Fitting an antibody to an integrase DNA-binding domain

How does an antibody grip a surface that mixes charges, greasy side chains and exposed backbone? Every polar group it buries gives up water and needs a new partner. That is the problem posed by our target, the integrase DNA-binding domain-containing protein from Roseomonas mucosa. All structures and binding outcomes here are computer predictions, not measurements.

Target sequence: MKVRALLAKGEAKRTSDGGNLYLVVTGPETGNWALRYMREGKAREMGLGAAVLDGRGAGLTLAEARDEAARLVRILRDGGDPLAVWIGME

Starting antibody Fv: VH: EVQLVESGGGLVQPGGSLRLSCAASGFTFSRFPMNWVRQAPGKGLEWVANIKPDGKLKYYVDSVRGRFTISRDNAKNSLYLQMNSLRAEDTAVYYCARFSIEQKKKNKNGGTYWGQGTLVTVSS VL: DIQMTQSPSTLSASVGDRVTITCRASQSVDDYLAWYQQKPRKAPKLLIYKASSLQSGVPSRFSGSGSGTEFTLTISSLQPDDFATYYCQQLNSIPMTFGGGTKVEIK

Predicted complex (target, then binder):
């Protein structure tokens, strides 16, 4: 995925990273990461936060978004809810 | 019992800095993402920042981006908010919060918890 | 960001009235929505989680309904303790945004 080019173009659309992770571009230099998945027979989309090009703690880089997506997919594969199980793990 | 206790609020001039702390107890702090939420006097709730359990991923509302830094020390069960370049519109009660979307019946320490808040006043 | 539009902003009611507060999301949040009650100078108190599940210790006159983009909080028979401000919050997406609040006042 070419995150810099997609953000610079600024065309409003969802672009897959080849799996459950999507970059959602909403305007020039404005994008958010999303996880799209099936659970309990329904398609769902979970917002993961802003997309950023460097690792300065204001959102997720592509590498960080991929790591988070992999963690969430593992929870889903194990029968959990990515939001519920991850948030209330005690 | 789950407790969240904020501290570090006070009066500060515009352009100044302040560091808020939140002491957590009664749960495994290092397993939970944590949040700051603020409420200006007489106004609604505004989510400010979130930090993932390992402290490496952080999220901010646009109005504080570049000025505020959320951090955590899992060894001390503590959450922090470093606030720089403070403005009058940052005046608010700041709450530390652990959010949940589910509470199982047998997990009495599950669910959503808020601290009682700490007041930050930014004024000349 | 998901915008949460809460209505009405202020509501005047009498003890015993049925009160309905609505919250609309700018995009689907499934059922990942919470309702809070807040009294002056107090932290918010969770009433409803996951759109319709009643938090332990909250009176059964409170109920929540909805999914997707439209949600309601209902107080079936308003009591004196229920005069407060109510907020919705979506927890489906970061940032986990709040509605603007609804102040329930005595008529």
């Amino acid at each position: 995925m070419k995150v810099r080019a997609l953000l610079a173009k600024g065309e409003a659309k969802r672009t897959s990273d080849g799996g459950n992770l999507y970059l959602v571009v909403t305007g020039p230099e404005t994008g958010n990461w999303a996880l799209r998945y099936m659970r309990e027979g329904k398609a769902r989309e979970m917002g993961l936060g802003a997309a950023v090009l460097d690792g300065r703690g204001a959102g997720l880089t592509l590498a960080e978004a991929r790591d988070e997506a992999a963690r969430l997919v593992r929870i889903l594969r194990d029968g959990g809810d990515p939001l519920a199980v991850w948030i209330g793990m005690e | 019992e789950v407790q969240l206790v904020e501290s570090g609020g006070g009066l500060v001039q515009p352009g100044g800095s302040l560091r808020l702390s939140c002491a957590a107890s009664g749960f495994t702090f290092s397993r939970f993402p944590m949040n700051w939420v603020r409420q200006a006097p007489g106004k609604g709730l505004e989510w400010v920042a979130n930090i993932k359990p390992d402290g490496k991923l952080k999220y901010y509302v646009d109005s504080v981006r570049g000025r505020f830094t959320i951090s955590r020390d899992n060894a001390k069960n503590s959450l922090y908010l470093q606030m720089n370049s403070l403005r009058a519109e940052d005046t608010a009660v700041y709450y530390c919060a652990r959010f949940s979307i589910e509470q199982k019946k047998k997990n009495k320490n599950g669910g959503t918890y808020w601290g009682q808040g700490t007041l930050v006043t930014v004024s000349s | 960001d998901i915008q949460m539009t809460q209505s009405p902003s202020t509501l005047s009611a009498s003890v015993g009235d049925r009160v309905t507060i609505t919250c609309r999301a700018s995009q689907s949040v499934d059922d990942y929505l919470a309702w809070y009650q807040q009294k002056p100078r107090k932290a918010p108190k969770l009433l409803i989680y996951k759109a319709s599940s009643l938090q332990s210790g909250v009176p059964s006159r409170f109920s929540g309904s909805g999914s997707g983009t439209e949600f309601t909080l209902t107080i079936s028979s308003l009591q004196p303790d229920d005069f407060a401000t109510y907020y919705c919050q979506q927890l489906n997406s970061i940032p986990m945004t709040f509605g603007g609040g609804t102040k329930v006042e005595i008529k």

HC and LC mark the binder's heavy and light chains, each numbered sequentially; residues without either label belong to the target. Each round is compared with the baseline, the best design so far.

1. What happens to predicted affinity when HC T28→V is introduced? Result: It holds about steady. Neither threonine nor valine at this CDR-H1 position keeps a contact with the target, so trading a hydroxyl for a methyl seems to matter little. The baseline stays.

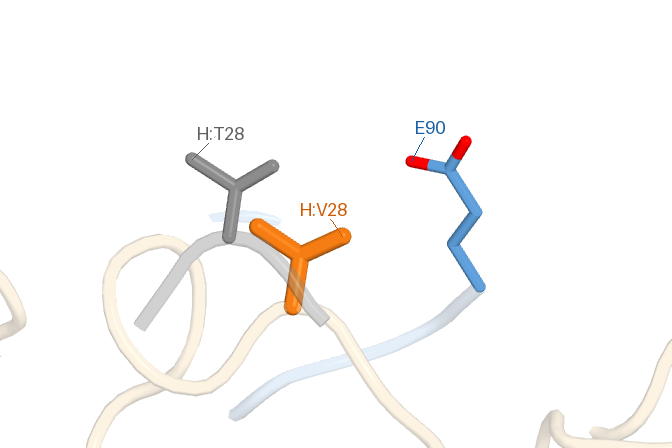
HC T28→V is shown with target E90, with the old side chain gray, the new one orange and the target's residues blue. Dashes in these pictures mark polar contacts in a single prediction; a bond that most other predictions lack is treated as absent in the text.

2. Does LC D31→E help or harm predicted binding? Result: It helps greatly. In CDR-L1, aspartate only grazes target R44, whereas glutamate forms a salt bridge with it. The extra methylene probably supplies the reach, outweighing a new approach to the like-charged E40. This becomes the baseline.

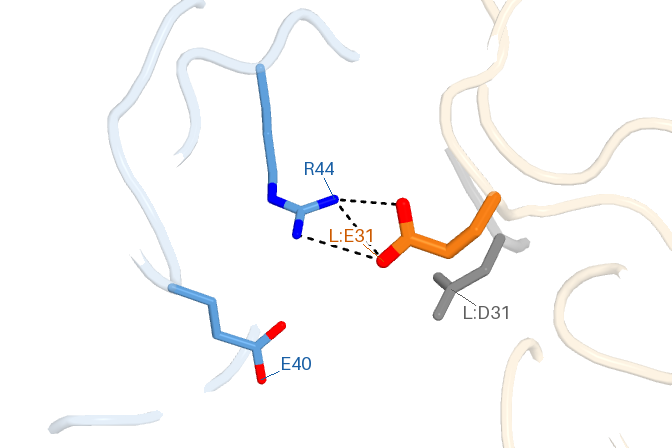
LC D31→E is shown with target E40 and R44.

3. Does predicted binding survive LC Y32→G intact? Result: No, it weakens sharply. This CDR-L1 tyrosine hydrogen-bonds to R44 and rests against L83; glycine keeps neither contact. The salt bridge from LC D30 to R44 and the backbone bond from LC I94 to G47 also go, suggesting that the side chain supports its surroundings. We keep tyrosine.

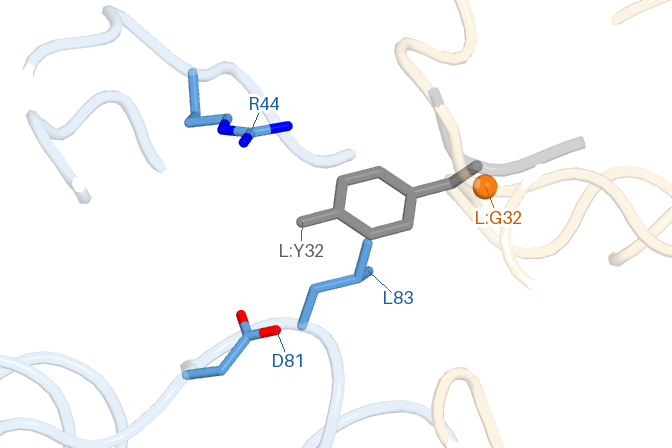
LC Y32→G is shown with target R44, D81 and L83.

4. Do HC F99→L and HC S100→Y together weaken the modelled interaction? Result: Yes, they weaken it. The original CDR-H3 residues brush the target from I87 to E90, while their replacements make no lasting contact. LC Y32 also loses its hydrogen bond to R44. We cannot yet apportion blame, and we keep neither mutation.

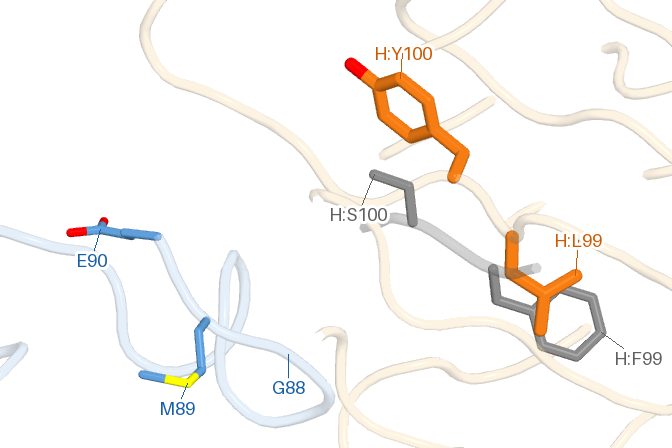
HC F99→L and HC S100→Y are shown with target G88, M89 and E90.

5. What does HC F32→Y do to predicted affinity? Result: Affinity rises. This CDR-H1 ring moves from packing against E90 to packing against M89, and LC E31 no longer sits close to E40. Methionine is plausibly a better companion for an aromatic ring, although the new hydroxyl has no evident hydrogen-bond partner. The mutation joins the baseline.

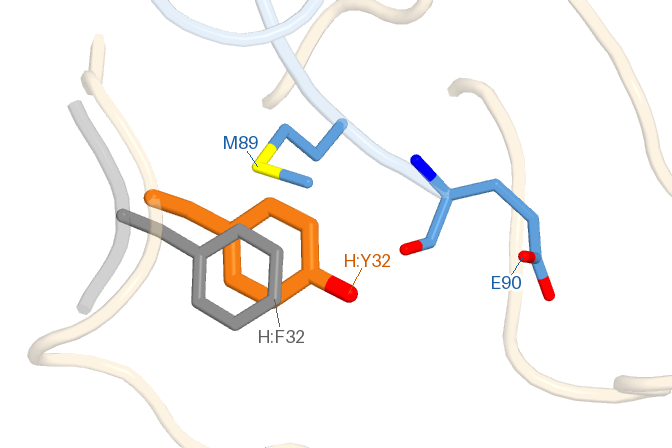
HC F32→Y is shown with target M89 and E90.

6. Is the pair HC K52→Y and HC L57→R expected to help or harm binding? Result: It harms. In CDR-H2, lysine lies against W86 and hydrogen-bonds to its backbone; tyrosine instead bonds to E68 and packs against E68, R71 and V85. Leucine's packing on L60, E68 and W86 gives way to glancing arginine contacts. The new interactions apparently fail to repay the loss around W86, and the baseline stands.

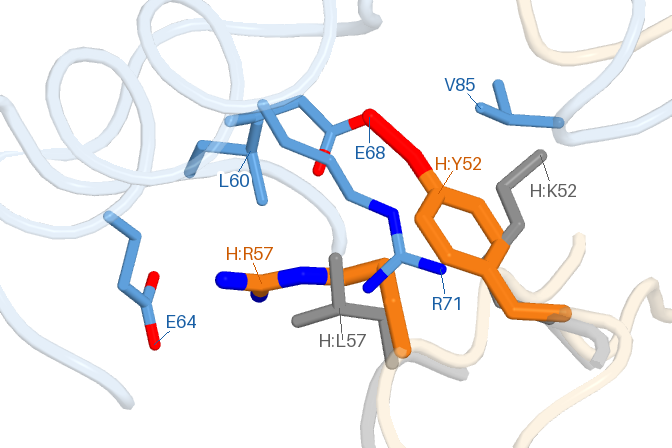
HC K52→Y and HC L57→R are shown with target L60, E64, E68, R71 and V85, the old binder laid onto the new pose.

7. Does modelled binding come through HC G110→A intact? Result: No, it weakens severely. Both residues merely skim E90, so the direct contacts do not explain this. Perhaps CDR-H3 needs a backbone shape or tight fit that only glycine allows. Elsewhere, HC Y60 leaves A58 and LC I94 leaves G49. Glycine stays.

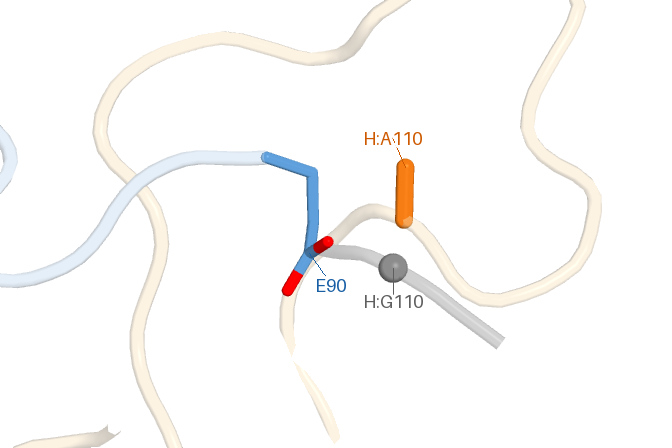
HC G110→A is shown with target E90.

8. Does HC K58→E weaken the predicted interaction? Result: Yes, by a wide margin. This CDR-H2 lysine hardly reaches A58 and G59, and glutamate has no stable contact. However, nearby HC K52 loses its hold on W86, and HC Y32 leaves M89. Reversing the charge may shift the loop near acidic E64 and E68. We retain lysine.

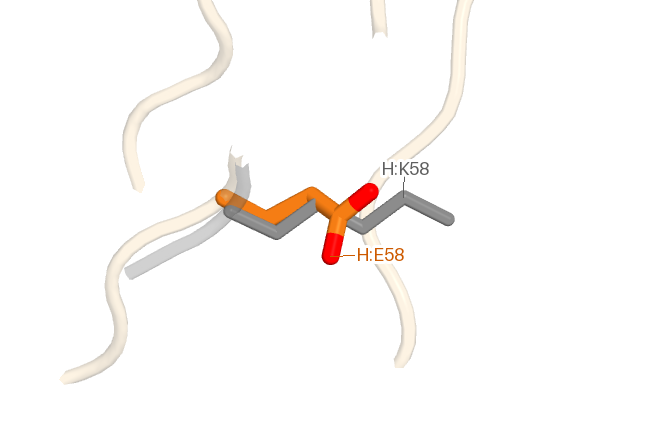
HC K58→E is shown with the old binder laid onto the new pose and no target residue close enough to draw.

9. Where does predicted affinity go with LC N92→K? Result: It falls. This CDR-L3 asparagine hydrogen-bonds to the backbone of E45, while its own backbone pairs with G47. Lysine keeps the E45 bond but loses the pairing, so a long, charged side chain may sit less well along this strand. The baseline is unchanged.

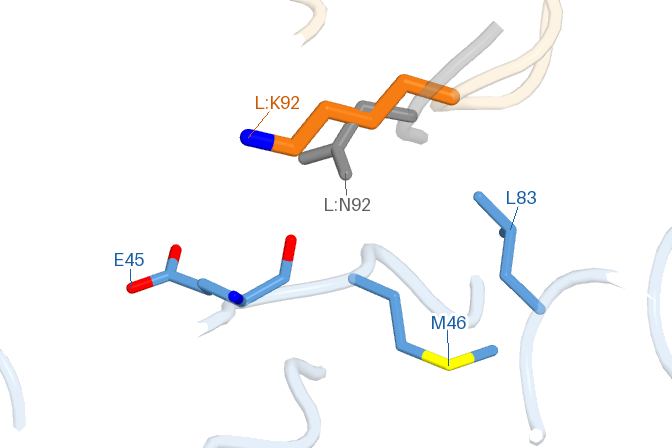
LC N92→K is shown with target E45, M46 and L83.

10. Does HC L57→R on its own help or harm computed binding? Result: It helps. Arginine gives up leucine's contacts with L60 and W86 but forms a salt bridge with helical E68, apparently worth the proximity of positive R71. Round 6 began from the same baseline, so its loss points to HC K52→Y, alone or in combination. Arginine is carried forward.

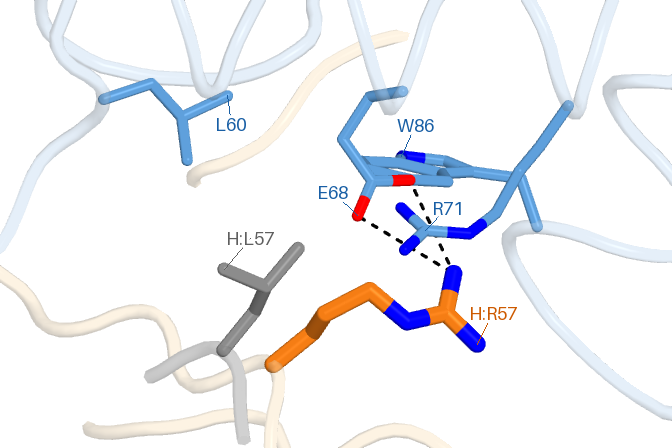
HC L57→R is shown with target L60, E68, R71 and W86.

11. Is predicted binding preserved after LC S93→L? Result: No, it drops steeply. Both CDR-L3 side chains lie against G47, but only serine can hydrogen-bond to its backbone. LC D30 and LC Y32 also lose contacts with R44. A small polar group seems to suit this strand better than hydrophobic bulk, and serine remains.

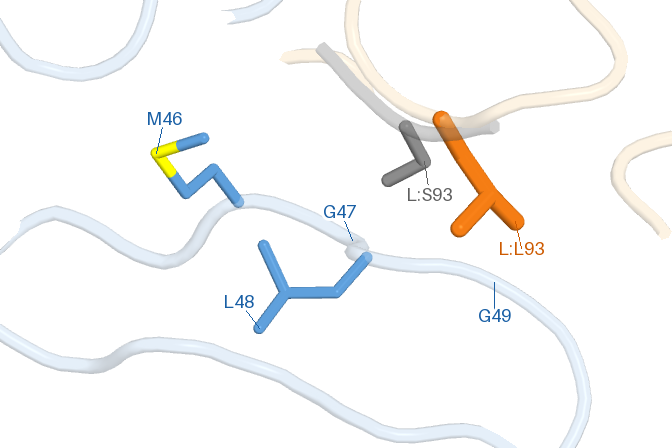
LC S93→L is shown with target M46, G47, L48 and G49.

12. Does HC F99→L alone loosen the modelled interaction? Result: No, it is essentially unaffected. Leucine, like phenylalanine, only brushes I87 and G88, and a new salt bridge from LC E31 to K42 brings no clear gain. Suspicion for round 4 shifts toward HC S100→Y, though the baseline has changed since then. We keep phenylalanine.

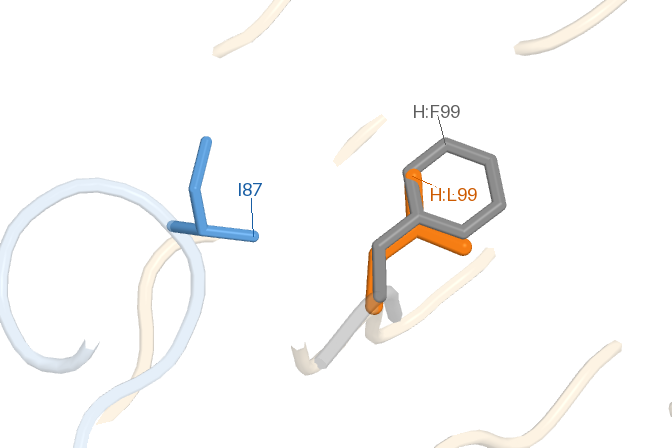
HC F99→L is shown with target I87.

13. How does predicted affinity respond to LC Y32→F? Result: It stays about level. In this baseline, tyrosine simply packs against R44 and L83, and phenylalanine does the same. Compare round 3: the ring appears to matter, while the hydroxyl is dispensable. Tyrosine stays in place.

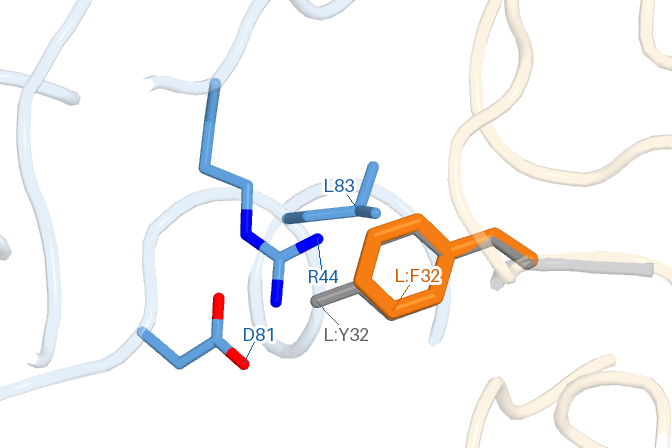
LC Y32→F is shown with target R44, D81 and L83.

14. Does HC R57→D help or harm predicted binding? Result: It harms badly. The variant has no reliable pose, so we cannot read its contacts. Aspartate would presumably replace the salt bridge to E68 with repulsion, and it is shorter than either arginine or leucine. Arginine is retained.

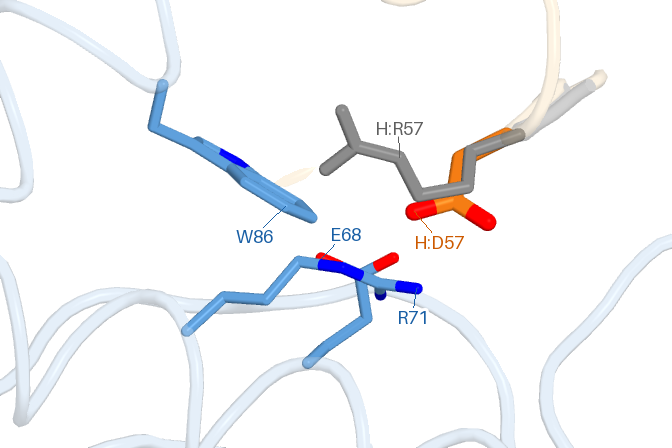
HC R57→D is shown with target E68, R71 and W86, the variant laid onto the earlier design's pose.

15. Does predicted binding survive HC P33→N together with LC I94→M? Result: Yes, and it improves. In CDR-H1, asparagine preserves proline's packing on I87 and G88 and adds hydrogen bonds to the backbone of V85 and G88. It also pairs backbone to backbone with G88, and unlike proline it has an NH to offer. In CDR-L3, methionine keeps isoleucine's G47 backbone bond and W86 packing. The contacts suggest asparagine contributes more, but neither mutation is tested alone. Both enter the baseline.

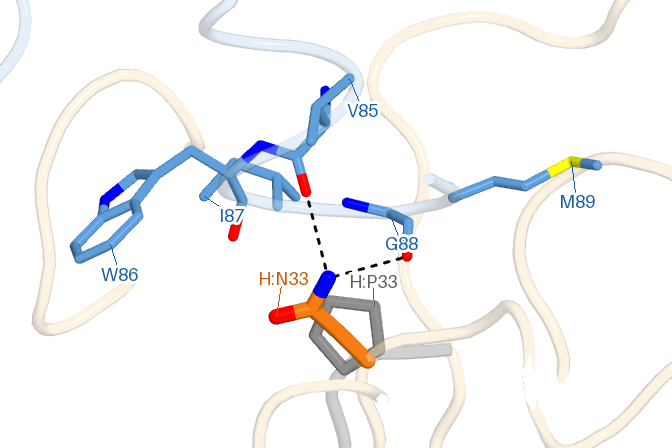
HC P33→N is shown with target V85, W86, I87, G88 and M89.

16. Do HC F99→P and LC S93→L weaken the computed interaction? Result: Yes, greatly. Proline in CDR-H3 still just grazes I87 and G88. Leucine again forfeits serine's hydrogen bond to G47, and LC M94 loses its backbone bond there too. Round 11 suggests leucine could account for the loss, leaving proline's effect unknown. Neither is kept.

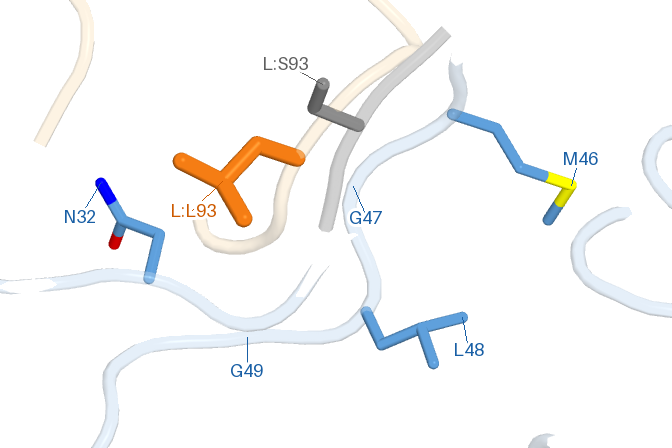
LC S93→L is shown with target N32, M46, G47, L48 and G49.

The best design is the baseline from round 15, carrying HC F32→Y, HC P33→N, HC L57→R, LC D31→E and LC I94→M. It has a confidently modelled interface and is predicted to bind far better than the start.

Final sequence: VH: EVQLVESGGGLVQPGGSLRLSCAASGFTFSRYNMNWVRQAPGKGLEWVANIKPDGKRKYYVDSVRGRFTISRDNAKNSLYLQMNSLRAEDTAVYYCARFSIEQKKKNKNGGTYWGQGTLVTVSS VL: DIQMTQSPSTLSASVGDRVTITCRASQSVDEYLAWYQQKPRKAPKLLIYKASSLQSGVPSRFSGSGSGTEFTLTISSLQPDDFATYYCQQLNSMPMTFGGGTKVEIK

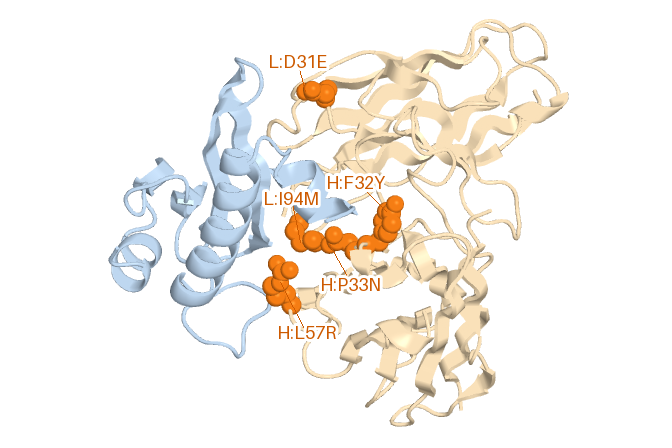
The final complex is shown with the target pale blue, the binder pale orange and the side chains that differ from the start as orange spheres.

So what does this target want? Around R44, the predictions favor acids at LC 30 and LC 31, the latter with glutamate's reach, and an aromatic ring at LC 32 that also covers L83. Along the E45 to G47 strand, they favor compact polar residues, LC N92 and LC S93, with LC 94 pairing through its backbone.

Around L83 to M89, the favored design combines packing from HC I101 and HC Y32 with hydrogen bonds to the target's backbone from HC K52 and HC N33, the latter tested only alongside LC M94. Facing E68, a long positive side chain at HC 57 fares best.

The predictions discourage acids at HC 57 or HC 58, lysine at LC 92, leucine at LC 93, loss of the LC 32 ring, and probably tyrosine at HC 52 or HC 100. They also favor leaving HC G110 alone, although it scarcely meets the target.